# Mutating a nanobody against a DUF1652 protein

The surface covered by this nanobody combines a helical face with a neighbouring β-strand and its flanking loops. It belongs to a DUF1652 domain-containing protein from the Pseudomonas syringae group.

Target sequence: MYSKPDLQRILETAFSPSRCECVMAANDTFSVKLLNPESGDLQLYVTGMPLSELSTSRSIARLVLSLKEQRDLMGQMELSMKRLG

Starting nanobody: QVQLVESVGGLVQPGDSLRLSCAASGPSSSGYNMAWFRQVPGKEREFVSHITSTGFTFYADSVEGRFTISRDSAKRTVYLQMNTLAPEDTAAYYCAASSNPSIISYSAQQYDSWGQGTLVTVSS

Backbone model:
Amino acid sequence: MYSKPDLQRILETAFSPSRCECVMAANDTFSVKLLNPESGDLQLYVTGMPLSELSTSRSIARLVLSLKEQRDLMGQMELSMKRLG
Amino acid sequence: QVQLVESVGGLVQPGDSLRLSCAASGPSSSGYNMAWFRQVPGKEREFVSHITSTGFTFYADSVEGRFTISRDSAKRTVYLQMNTLAPEDTAAYYCAASSNPSIISYSAQQYDSWGQGTLVTVSS
């Protein structure tokens, strides 16, 4: 079981090159905000996540992979819309 | 605004499967993130599953491996396949939609369109 500061550090370093802002809320929920490091534009924001989703190294790794995939898909969709439009 | 209509739920036995559907109508409905929530009387709505406009899925830990969310863009319909149902899954199930594709939320407050709800009962 990771401590809350260690968990925050793990998540904030996991999403390079995106800047990650992690916030722990009082109701045992967690948020993750991924930002473009150059523009500061929002890439992805996950909110209201129960800390139970982050209880094991396996669940943390799964979340990180899922969020990276979603970030990449959003970027691909954005490029496709520019080409069509 | 997106309008959402859930399929009829049902009464099932433990171990059974049930599939819910949610038909979306309205402008730009294919660009919405969609989710399922559930609610037991006297408790807050609980996140069940989320599917983004790009097809990426998230599940509550309590249903992962048993429930599958999917969508059919051509029919503007989202499905929730619920396998290995248990009495703890008994609830009113709600379909929800959000117009902001960059936000994935386990919180009901982030969803701006809701269905009427459908009851799923798993006998004990």
């Amino acid at each position: 079981m990771y401590s809350k500061p260690d968990l925050q550090r793990i998540l904030e370093t996991a999403f390079s090159p995106s800047r990650c802002e992690c916030v722990m809320a009082a109701n045992d929920t967690f948020s993750v905000k991924l930002l473009n490091p150059e523009s500061g534009d929002l890439q992805l924001y996950v909110t209201g996540m129960p800390l139970s989703e982050l209880s094991t190294s396996r669940s943390i790794a799964r979340l990180v992979l899922s969020l990276k995939e979603q970030r990449d898909l959003m970027g691909q969709m954005e490029l496709s819309m520019k080409r069509l439009g | 605004q997106v309008q959402l209509v859930e399929s009829v739920g049902g009464l099932v036995q433990p171990g059974d499967s049930l599939r819910l559907s949610c038909a979306a109508s309205g402008p730009s409905s294919s660009g919405y993130n969609m989710a399922w929530f559930r609610q037991v009387p006297g408790k807050e709505r609980e996140f069940v599953s989320h599917i983004t406009s790009t097809g990426f899925t998230f599940y509550a830990d309590s249903v992962e491996g048993r429930f599958t969310i999917s969508r059919d863009s051509a029919k503007r319909t989202v499905y929730l396949q619920m396998n290995t149902l248990a009495p703890e899954d008994t609830a009113a199930y709600y379909c929800a939609a959000s117009s902001n594709p960059s936000i994935i939320s386990y919180s009901a407050q982030q969803y701006d369109s809701w269905g009427q709800g459908t009851l799923v009962t798993v006998s004990s």

All structures and effects on binding described here come from computer prediction, and none has been measured. Each trial mutates the best nanobody so far, called the parent, and is judged against it. Residues are numbered sequentially along each chain rather than by an antibody scheme. The starting nanobody has no reliably predicted position on the target.

## Trial 1: Y106P

Y106 lies in CDR3 and, with the parent's position uncertain, has no assignable contacts. The proline variant is a poorer predicted binder and is discarded. It cannot be placed reliably either, so contacts offer no explanation.

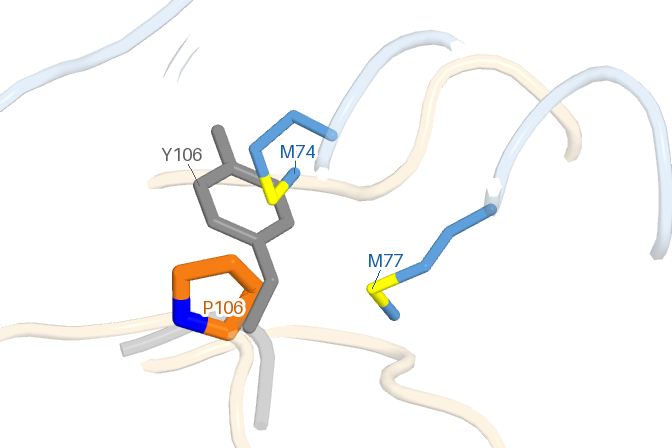
Y106P near target M74 and M77, with the old binder laid onto the new pose, the old side chain in gray, the new one in orange and target residues in blue. Here and below, any dashes link polar atoms that lie close in one sampled model; the description keeps to bonds found in a majority of the models.

## Trial 2: F56V

F56, in CDR2, likewise has no known partners. With valine here, the nanobody is a far better predicted binder and becomes the parent.

The complex now takes a definite shape, with V56 resting against S66, E69 and Q70 on a target helix. A compact side chain may let CDR2 settle against this helix more easily than a phenyl ring does.

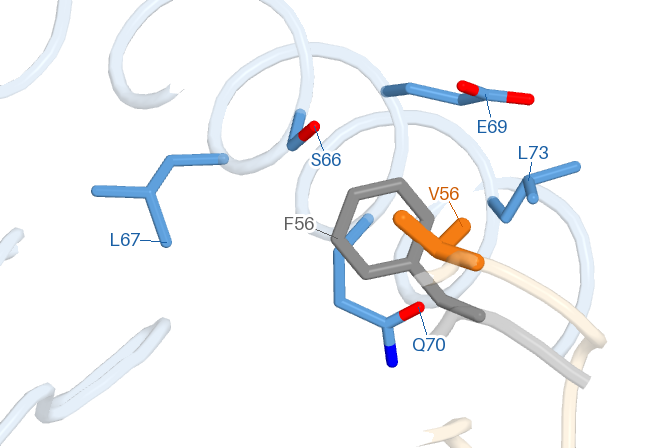
F56V with target S66, L67, E69, Q70 and L73.

## Trial 3: T57L

The adjacent CDR2 residue, T57, only grazes target S66. Leucine gives a poorer predicted binder, and the parent stands.

L57 makes the same marginal contact. In CDR3, I104 gains packing on target L44 and S105 a hydrogen bond to target T47, while Y106 leaves target E53 and Q110 leaves target T47. The added hydrophobic bulk apparently finds nothing to cover and may disturb the fit indirectly.

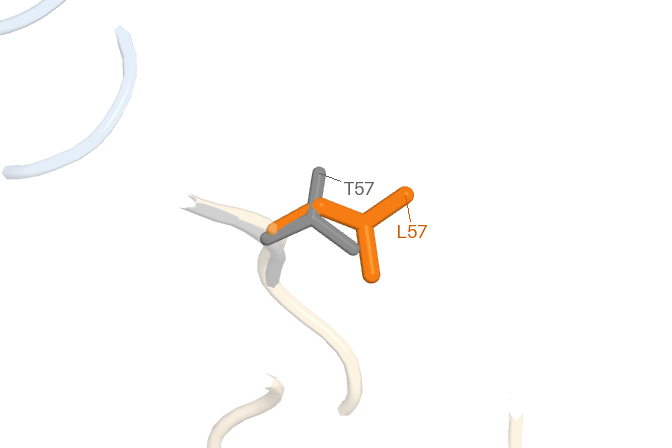
T57L, with no target residue near enough to be drawn.

## Trial 4: T57D

Aspartate puts a negative charge in place of the same threonine, at the edge of target S66. This variant, too, is a poorer predicted binder and is dropped.

D57 still only brushes the serine. Again, nanobody S105 gains a hydrogen bond to target T47 and nanobody Q110 loses its contact there. Since neither replacement helps, threonine may matter for the shape of CDR2: its β-branched side chain favors an extended backbone.

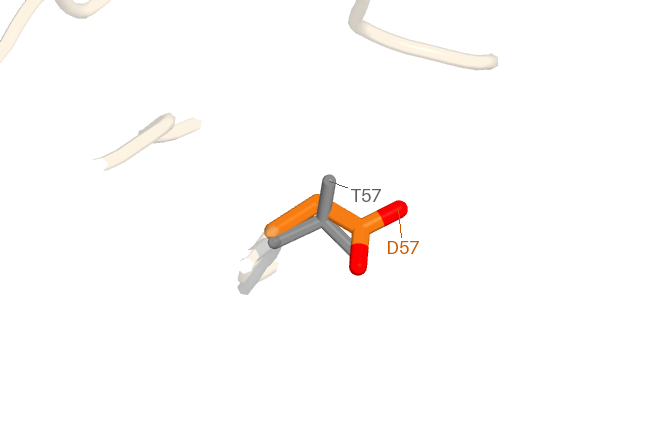
T57D, shown without target residues because none lies close enough.

## Trial 5: T54L

In CDR2, T54 hydrogen-bonds to target Q70 and lies against target L73. The leucine variant is a better predicted binder and takes over as parent.

L54 gives up the hydrogen bond but covers both L73 and M74 of the target. Nanobody P101 draws back from M74, and the backbone of nanobody T57 gains a hydrogen bond to target S66. Covering this nonpolar patch is probably worth more than the lost bond, especially as nanobody T52 also bonds to Q70.

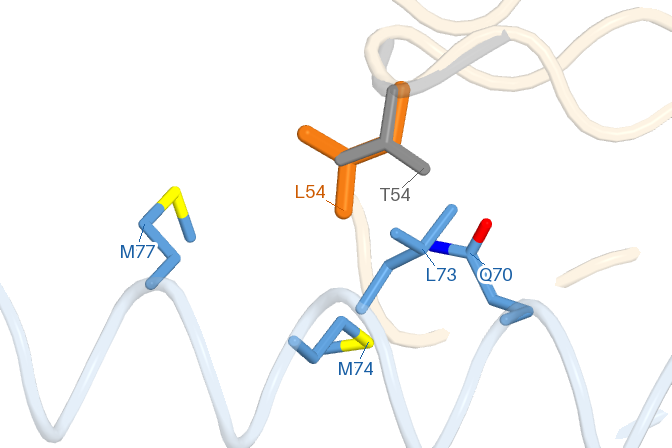
T54L with target Q70, L73, M74 and M77.

## Trial 6: T52I, L54P, F58N and P101K

In CDR2, T52 bonds to and packs against target Q70, L54 covers target L73 and M74, and F58 lies on target L63, S66 and L67. P101, in CDR3, skims target L44, Q70 and M74. Changing all four produces a far poorer predicted binder, which is discarded.

The variant has no dependable placement. Losing a hydroxyl, shrinking hydrophobic side chains and adding charge near a nonpolar patch could each contribute, and their effects cannot be separated.

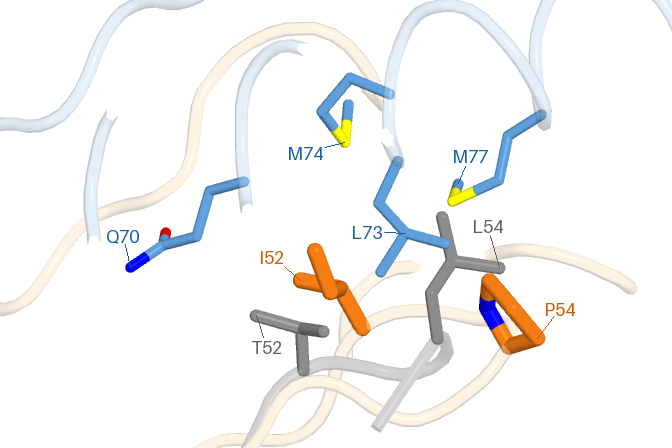
L54P and T52I with target Q70, L73, M74 and M77.

## Trial 7: S107A

S107, in CDR3, makes only glancing contact with target T47 and G48. The alanine variant is neither a better nor a poorer predicted binder, so serine stays. A107 sits just as lightly on these residues, suggesting that the hydroxyl contributes little.

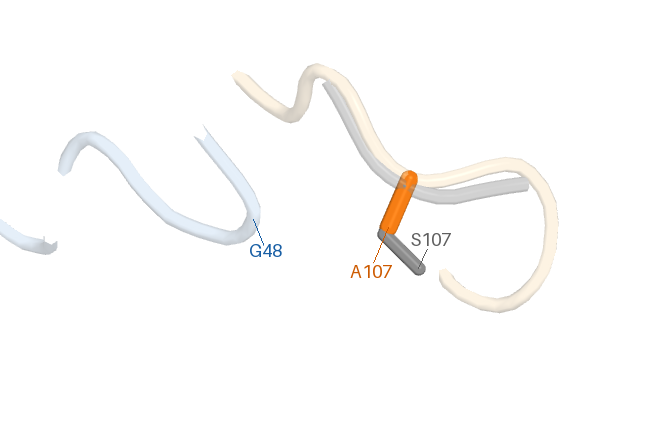
S107A beside target G48.

## Trial 8: T52D, F58L, I103L and Y106V

Here T52, the partner of target Q70, and F58, which covers target L63, S66 and L67, change along with two CDR3 residues. I103 rests on target Y45. Y106 spreads across target V46, M49, P50 and E53 and forms a backbone-to-backbone hydrogen bond with target T47. The result is a much poorer predicted binder, and the parent is kept.

No reliable complex emerges. Contacts with both the helix and the strand are altered at once, so no single mutation can be blamed from this trial.

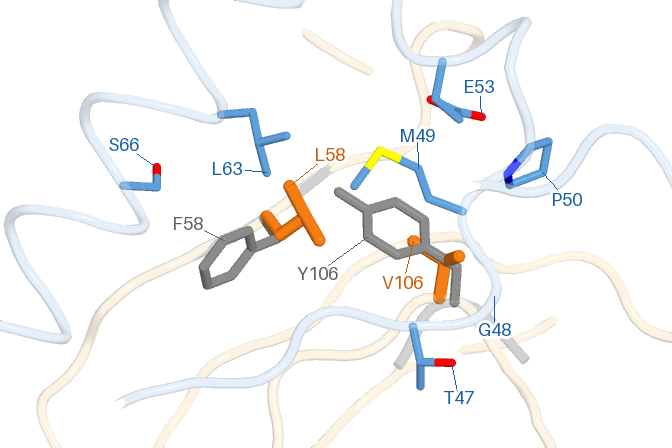
Y106V and F58L, with the variant laid onto the parent's pose, beside target T47, G48, M49, P50, E53, L63 and S66.

## Trial 9: T52S, V56F, S102I and Y106R

T52 and V56 both touch target Q70, and V56 also meets target S66 and E69. In CDR3, the backbone of S102 pairs with that of target Y45, while Y106 covers the patch around target M49. Together, the mutations make a far poorer predicted binder that is not carried forward.

Its position on the target is uncertain. V56F reverses an earlier gain and is a reasonable suspect, but it is not tested alone here.

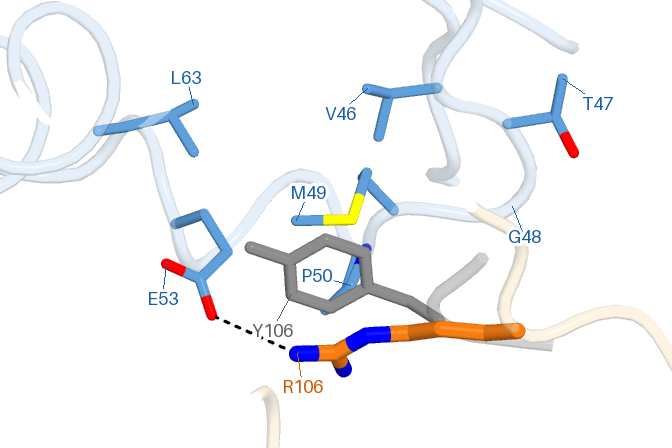
Y106R with target V46, T47, G48, M49, P50, E53 and L63.

## Trial 10: Y106R

Now only Y106 changes, the residue that covers target V46, M49, P50 and E53 and bonds through its backbone to target T47. Arginine alone makes the nanobody a far poorer predicted binder, and tyrosine is retained.

R106 still touches M49, P50 and E53, and even forms a salt bridge with E53. However, it loses V46 and the backbone bond to T47. Nanobody I104 gains packing on target L44 and V46, and nanobody S105 bonds to the T47 backbone. These gains apparently cannot replace a broad ring lying on a largely nonpolar patch.

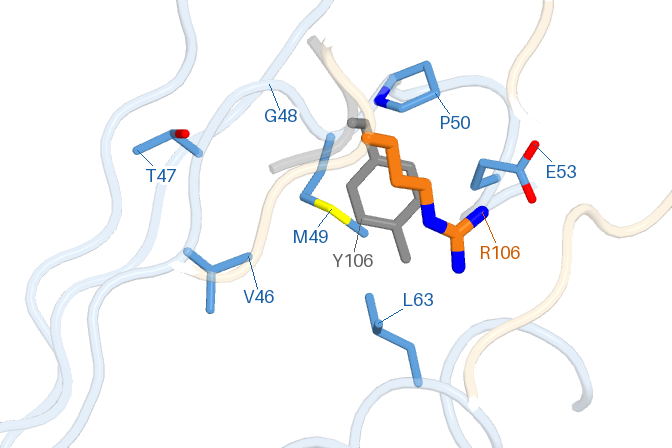
Y106R on its own, with target V46, T47, G48, M49, P50, E53 and L63.

## Trial 11: Y106Q

Glutamine offers a neutral, polar substitute for the tyrosine that spans target V46, M49, P50 and E53. It also yields a far poorer predicted binder and is set aside.

Q106 keeps only M49 and P50, and the backbone bond to target T47 disappears. Nanobody I104 picks up target L44, V46 and Q70, but nanobody T57 loses its bond to target S66 and framework residue D61 its packing on target E53. Arginine's charge is therefore unlikely to be the whole problem, since both replacements lack the ring.

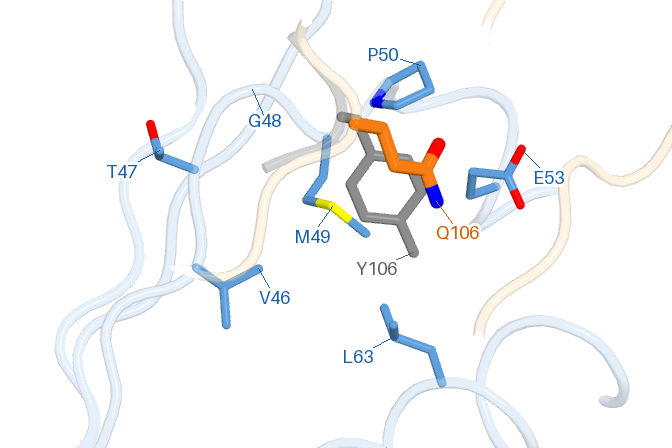
Y106Q with target V46, T47, G48, M49, P50, E53 and L63.

## Trial 12: T52Q

Nanobody T52 both packs against target Q70 and hydrogen-bonds to it. Substituting glutamine gives a poorer predicted binder, leaving the parent in place.

Q52 keeps the packing without the bond. In CDR3, I104 gains target L44 and V46, while Y106 loses target E53. Glutamine can form hydrogen bonds, but its longer side chain probably puts the polar group in the wrong place.

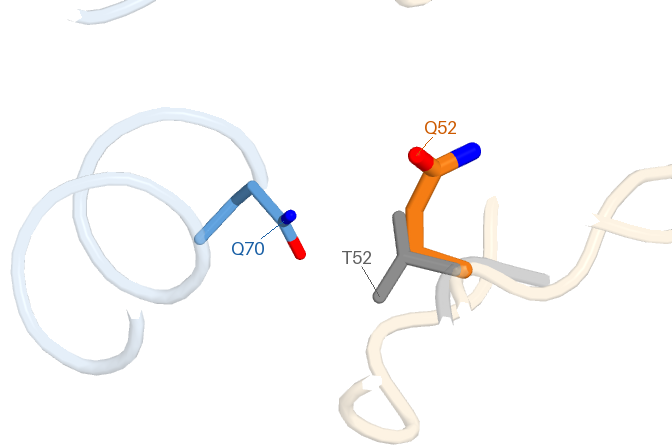
T52Q beside target Q70.

## Trial 13: Y106V

Valine replaces the ring of Y106, which lies on target V46, M49, P50 and E53, with a small hydrophobic group. The variant is a far poorer predicted binder and is dropped.

It can no longer be placed with confidence. Hydrophobicity alone seems insufficient, and the position probably needs tyrosine's reach and flat surface. This mutation could by itself account for the result of trial 8.

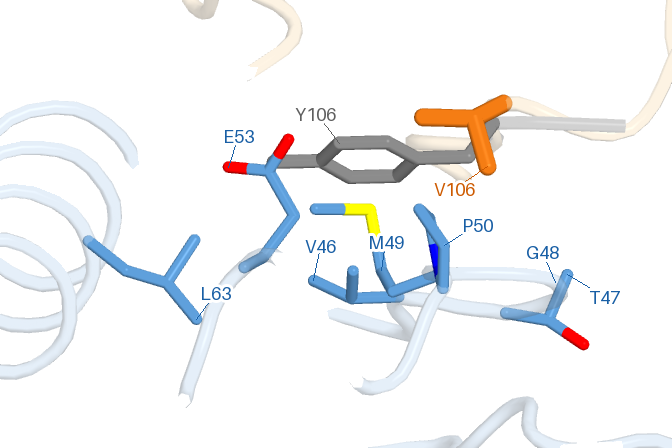
Y106V with target V46, T47, G48, M49, P50, E53 and L63.

## Trial 14: F58Y, S102G, I103V and Y106R

F58 covers target L63, S66 and L67, S102 and I103 meet target Y45 through backbone and side chain respectively, and Y106 lies across the patch around target M49. This combination is a much poorer predicted binder and is discarded.

The prediction settles on no definite complex. Because Y106R is very costly alone, little can be learned about its companions.

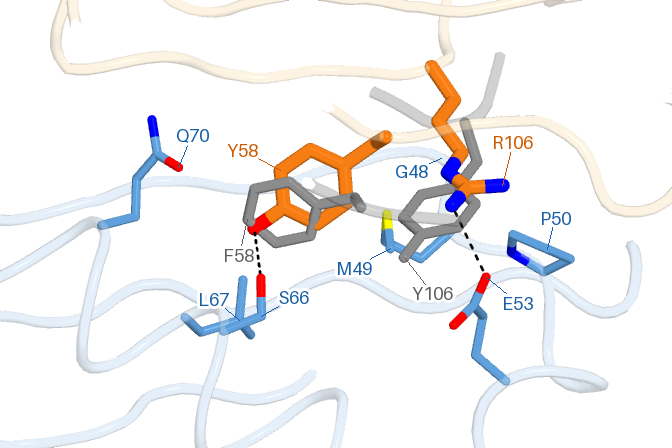
Y106R and F58Y with target G48, M49, P50, E53, S66, L67 and Q70.

## Trial 15: F58V, P101T, S102V and S107V

F58 packs around target L67, and S102 pairs with the backbone of target Y45. P101 only skims target L44, Q70 and M74, as S107 does target T47 and G48. With all four replaced, the nanobody is a far poorer predicted binder, so the parent remains.

Reliable placement is lost even though Y106 is intact. Valine may be too short at position 58, or the new β-branched residues may reshape CDR3, but neither idea is tested separately.

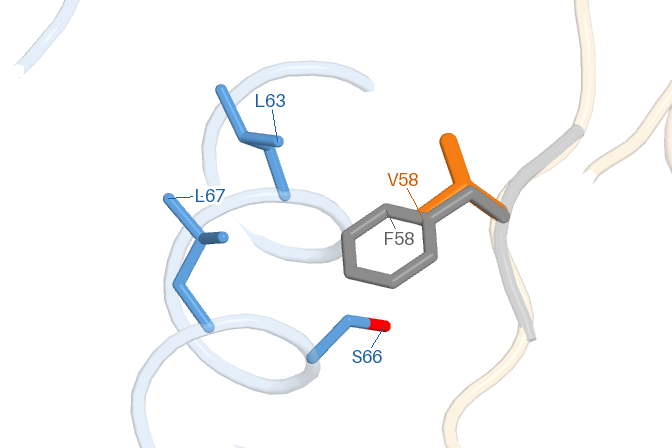
F58V, with the variant laid onto the parent's pose, beside target L63, S66 and L67.

## Trial 16: L54S, V56F, F58Y and S102I

L54, V56 and F58 line the target helix from L63 to M74, while S102 bonds to the backbone of target Y45. The variant is a far poorer predicted binder and is not kept.

S54 bonds to target Q70 and keeps L73 but loses M74. F56 loses target Q70, and Y58 only grazes target S66, L67 and Q70. Nanobody T57 and D61 also release target S66 and E53, respectively. CDR3 gains contacts: I102 keeps the backbone bond and reaches target L42 and M74, I104 meets target V46, and S105 bonds to the target T47 backbone. The looser fit of CDR2 plausibly outweighs these gains.

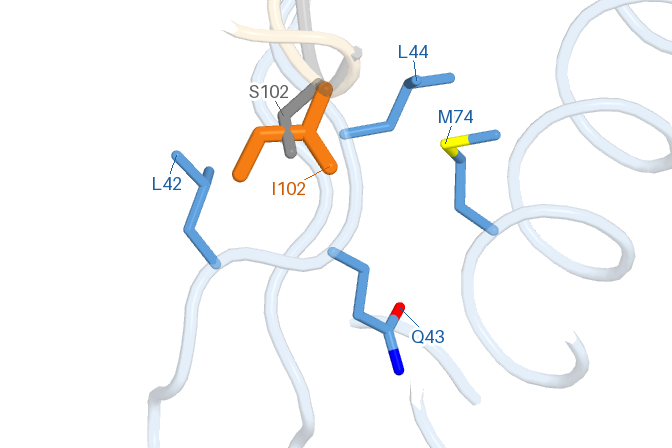
S102I with target L42, Q43, L44 and M74.

## Trial 17: I103Y

I103, in CDR3, rests against target Y45. Tyrosine gives about as good a predicted binder as the parent, and isoleucine stays.

Y103 keeps Y45 and reaches target L42, while nanobody S105 gains a bond to the backbone of target T47. The site seems to have room for a ring, although the extra contacts bring no clear benefit.

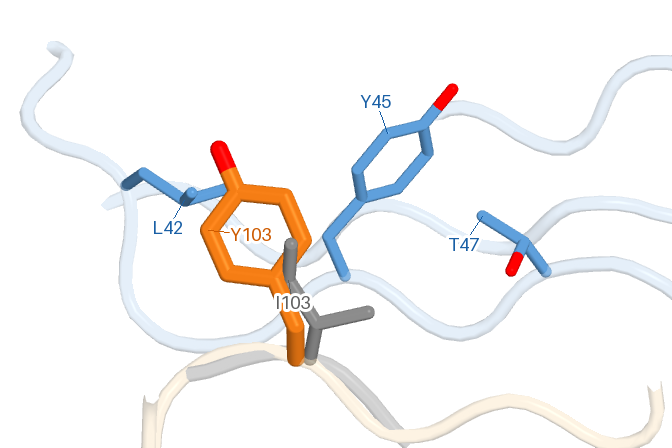
I103Y with target L42, Y45 and T47.

## Trial 18: G31R, Y32S, F58I and S102L

G31 and Y32, in CDR1, have no persistent contact with the target. F58 covers target L63, S66 and L67, and S102 pairs with the backbone of target Y45. This set yields a better predicted binder, which becomes the parent.

R31 and S32 make no steady contact either, and I58 touches the helix more lightly than F58. L102 preserves the backbone bond and adds packing on target L42 and M74. Along CDR3, I104 gains target L44, S105 bonds to the target T47 backbone, and Y106 gains target G48. The new hydrophobic contact at 102 is a plausible contributor, but it is not isolated, and similar contacts by I102 do not rescue the variant in trial 16.

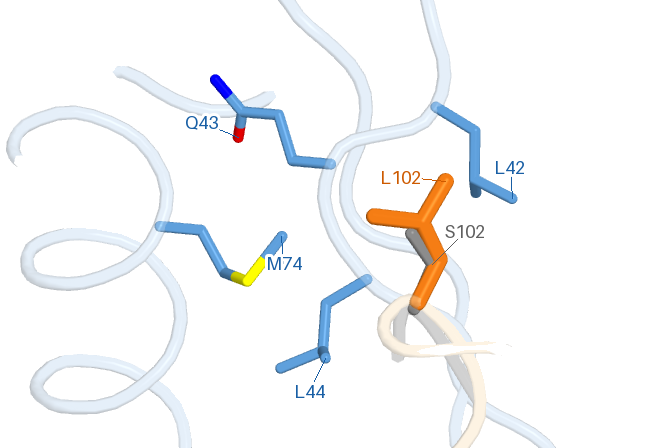
S102L with target L42, Q43, L44 and M74.

## Trial 19: S105T

S105, in CDR3, hydrogen-bonds to both the backbone and the side chain of target T47. As a predicted binder, the threonine variant is about level with the parent, so serine is retained.

T105 keeps both bonds, although nanobody Y106 loses its packing on target E53. The shared hydroxyl probably explains why either residue serves.

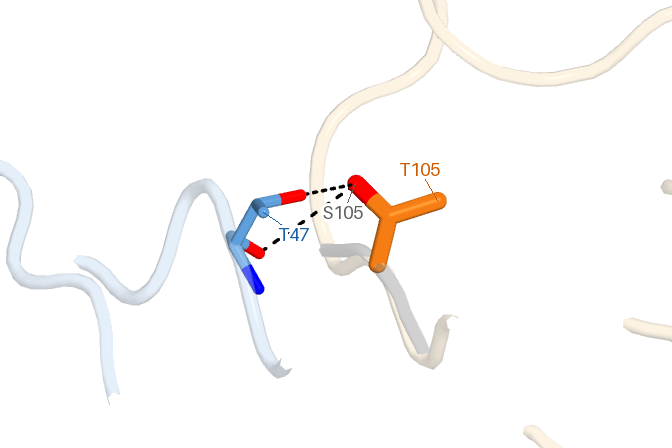
S105T beside target T47.

## What the predictions favor on this target

The best design is the variant from trial 18, carrying G31R, Y32S, T54L, F56V, F58I and S102L. It is a far better predicted binder than the starting nanobody, and its interface is modelled with confidence.

Final nanobody: QVQLVESVGGLVQPGDSLRLSCAASGPSSSRSNMAWFRQVPGKEREFVSHITSLGVTIYADSVEGRFTISRDSAKRTVYLQMNTLAPEDTAAYYCAASSNPLIISYSAQQYDSWGQGTLVTVSS

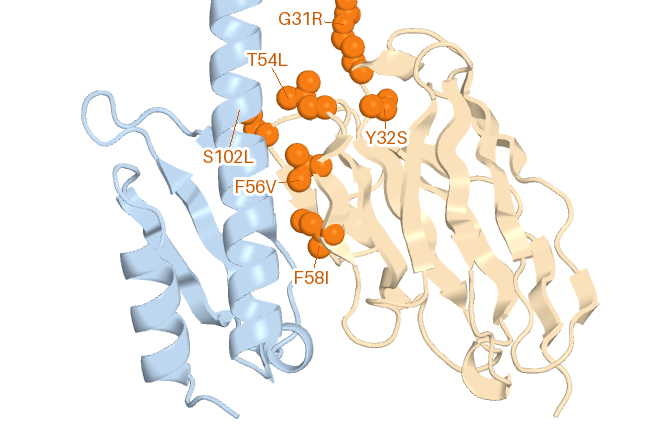
The final complex, with the target in pale blue, the nanobody in pale orange and side chains that differ from the start as orange spheres.

Against the target helix, the predictions favor a compact valine at nanobody position 56, a leucine at 54 to cover target L73 and M74, and a short threonine at 52 to bond with target Q70. Threonine is also preferred at 57, whose backbone bonds to target S66. Position 58 accommodates phenylalanine or isoleucine, though it is never varied alone.

Along the target strand, they favor a CDR3 that pairs backbone to backbone, joining L102, I104 and Y106 to target Y45 and T47. Hydrophobic side chains accompany this pairing: leucine at 102 on target L42 and M74, isoleucine or tyrosine at 103 on target Y45, and isoleucine at 104 on target L44. Serine or threonine at 105 supplies a hydroxyl to target T47. The clearest preference is for tyrosine at 106, spread over target V46, G48, M49, P50 and E53.

The framework also contributes contacts, though these are untested by mutation. Nanobody E64 forms a salt bridge with target R62, and nanobody D61 makes a backbone hydrogen bond to target E53 despite their like charges.

The predictions argue against a bulky ring at 56, glutamine at 52, and leucine or aspartate at 57. Above all, they disfavor exchanging the ring at 106 for a small, polar or charged side chain, even one that gains a salt bridge.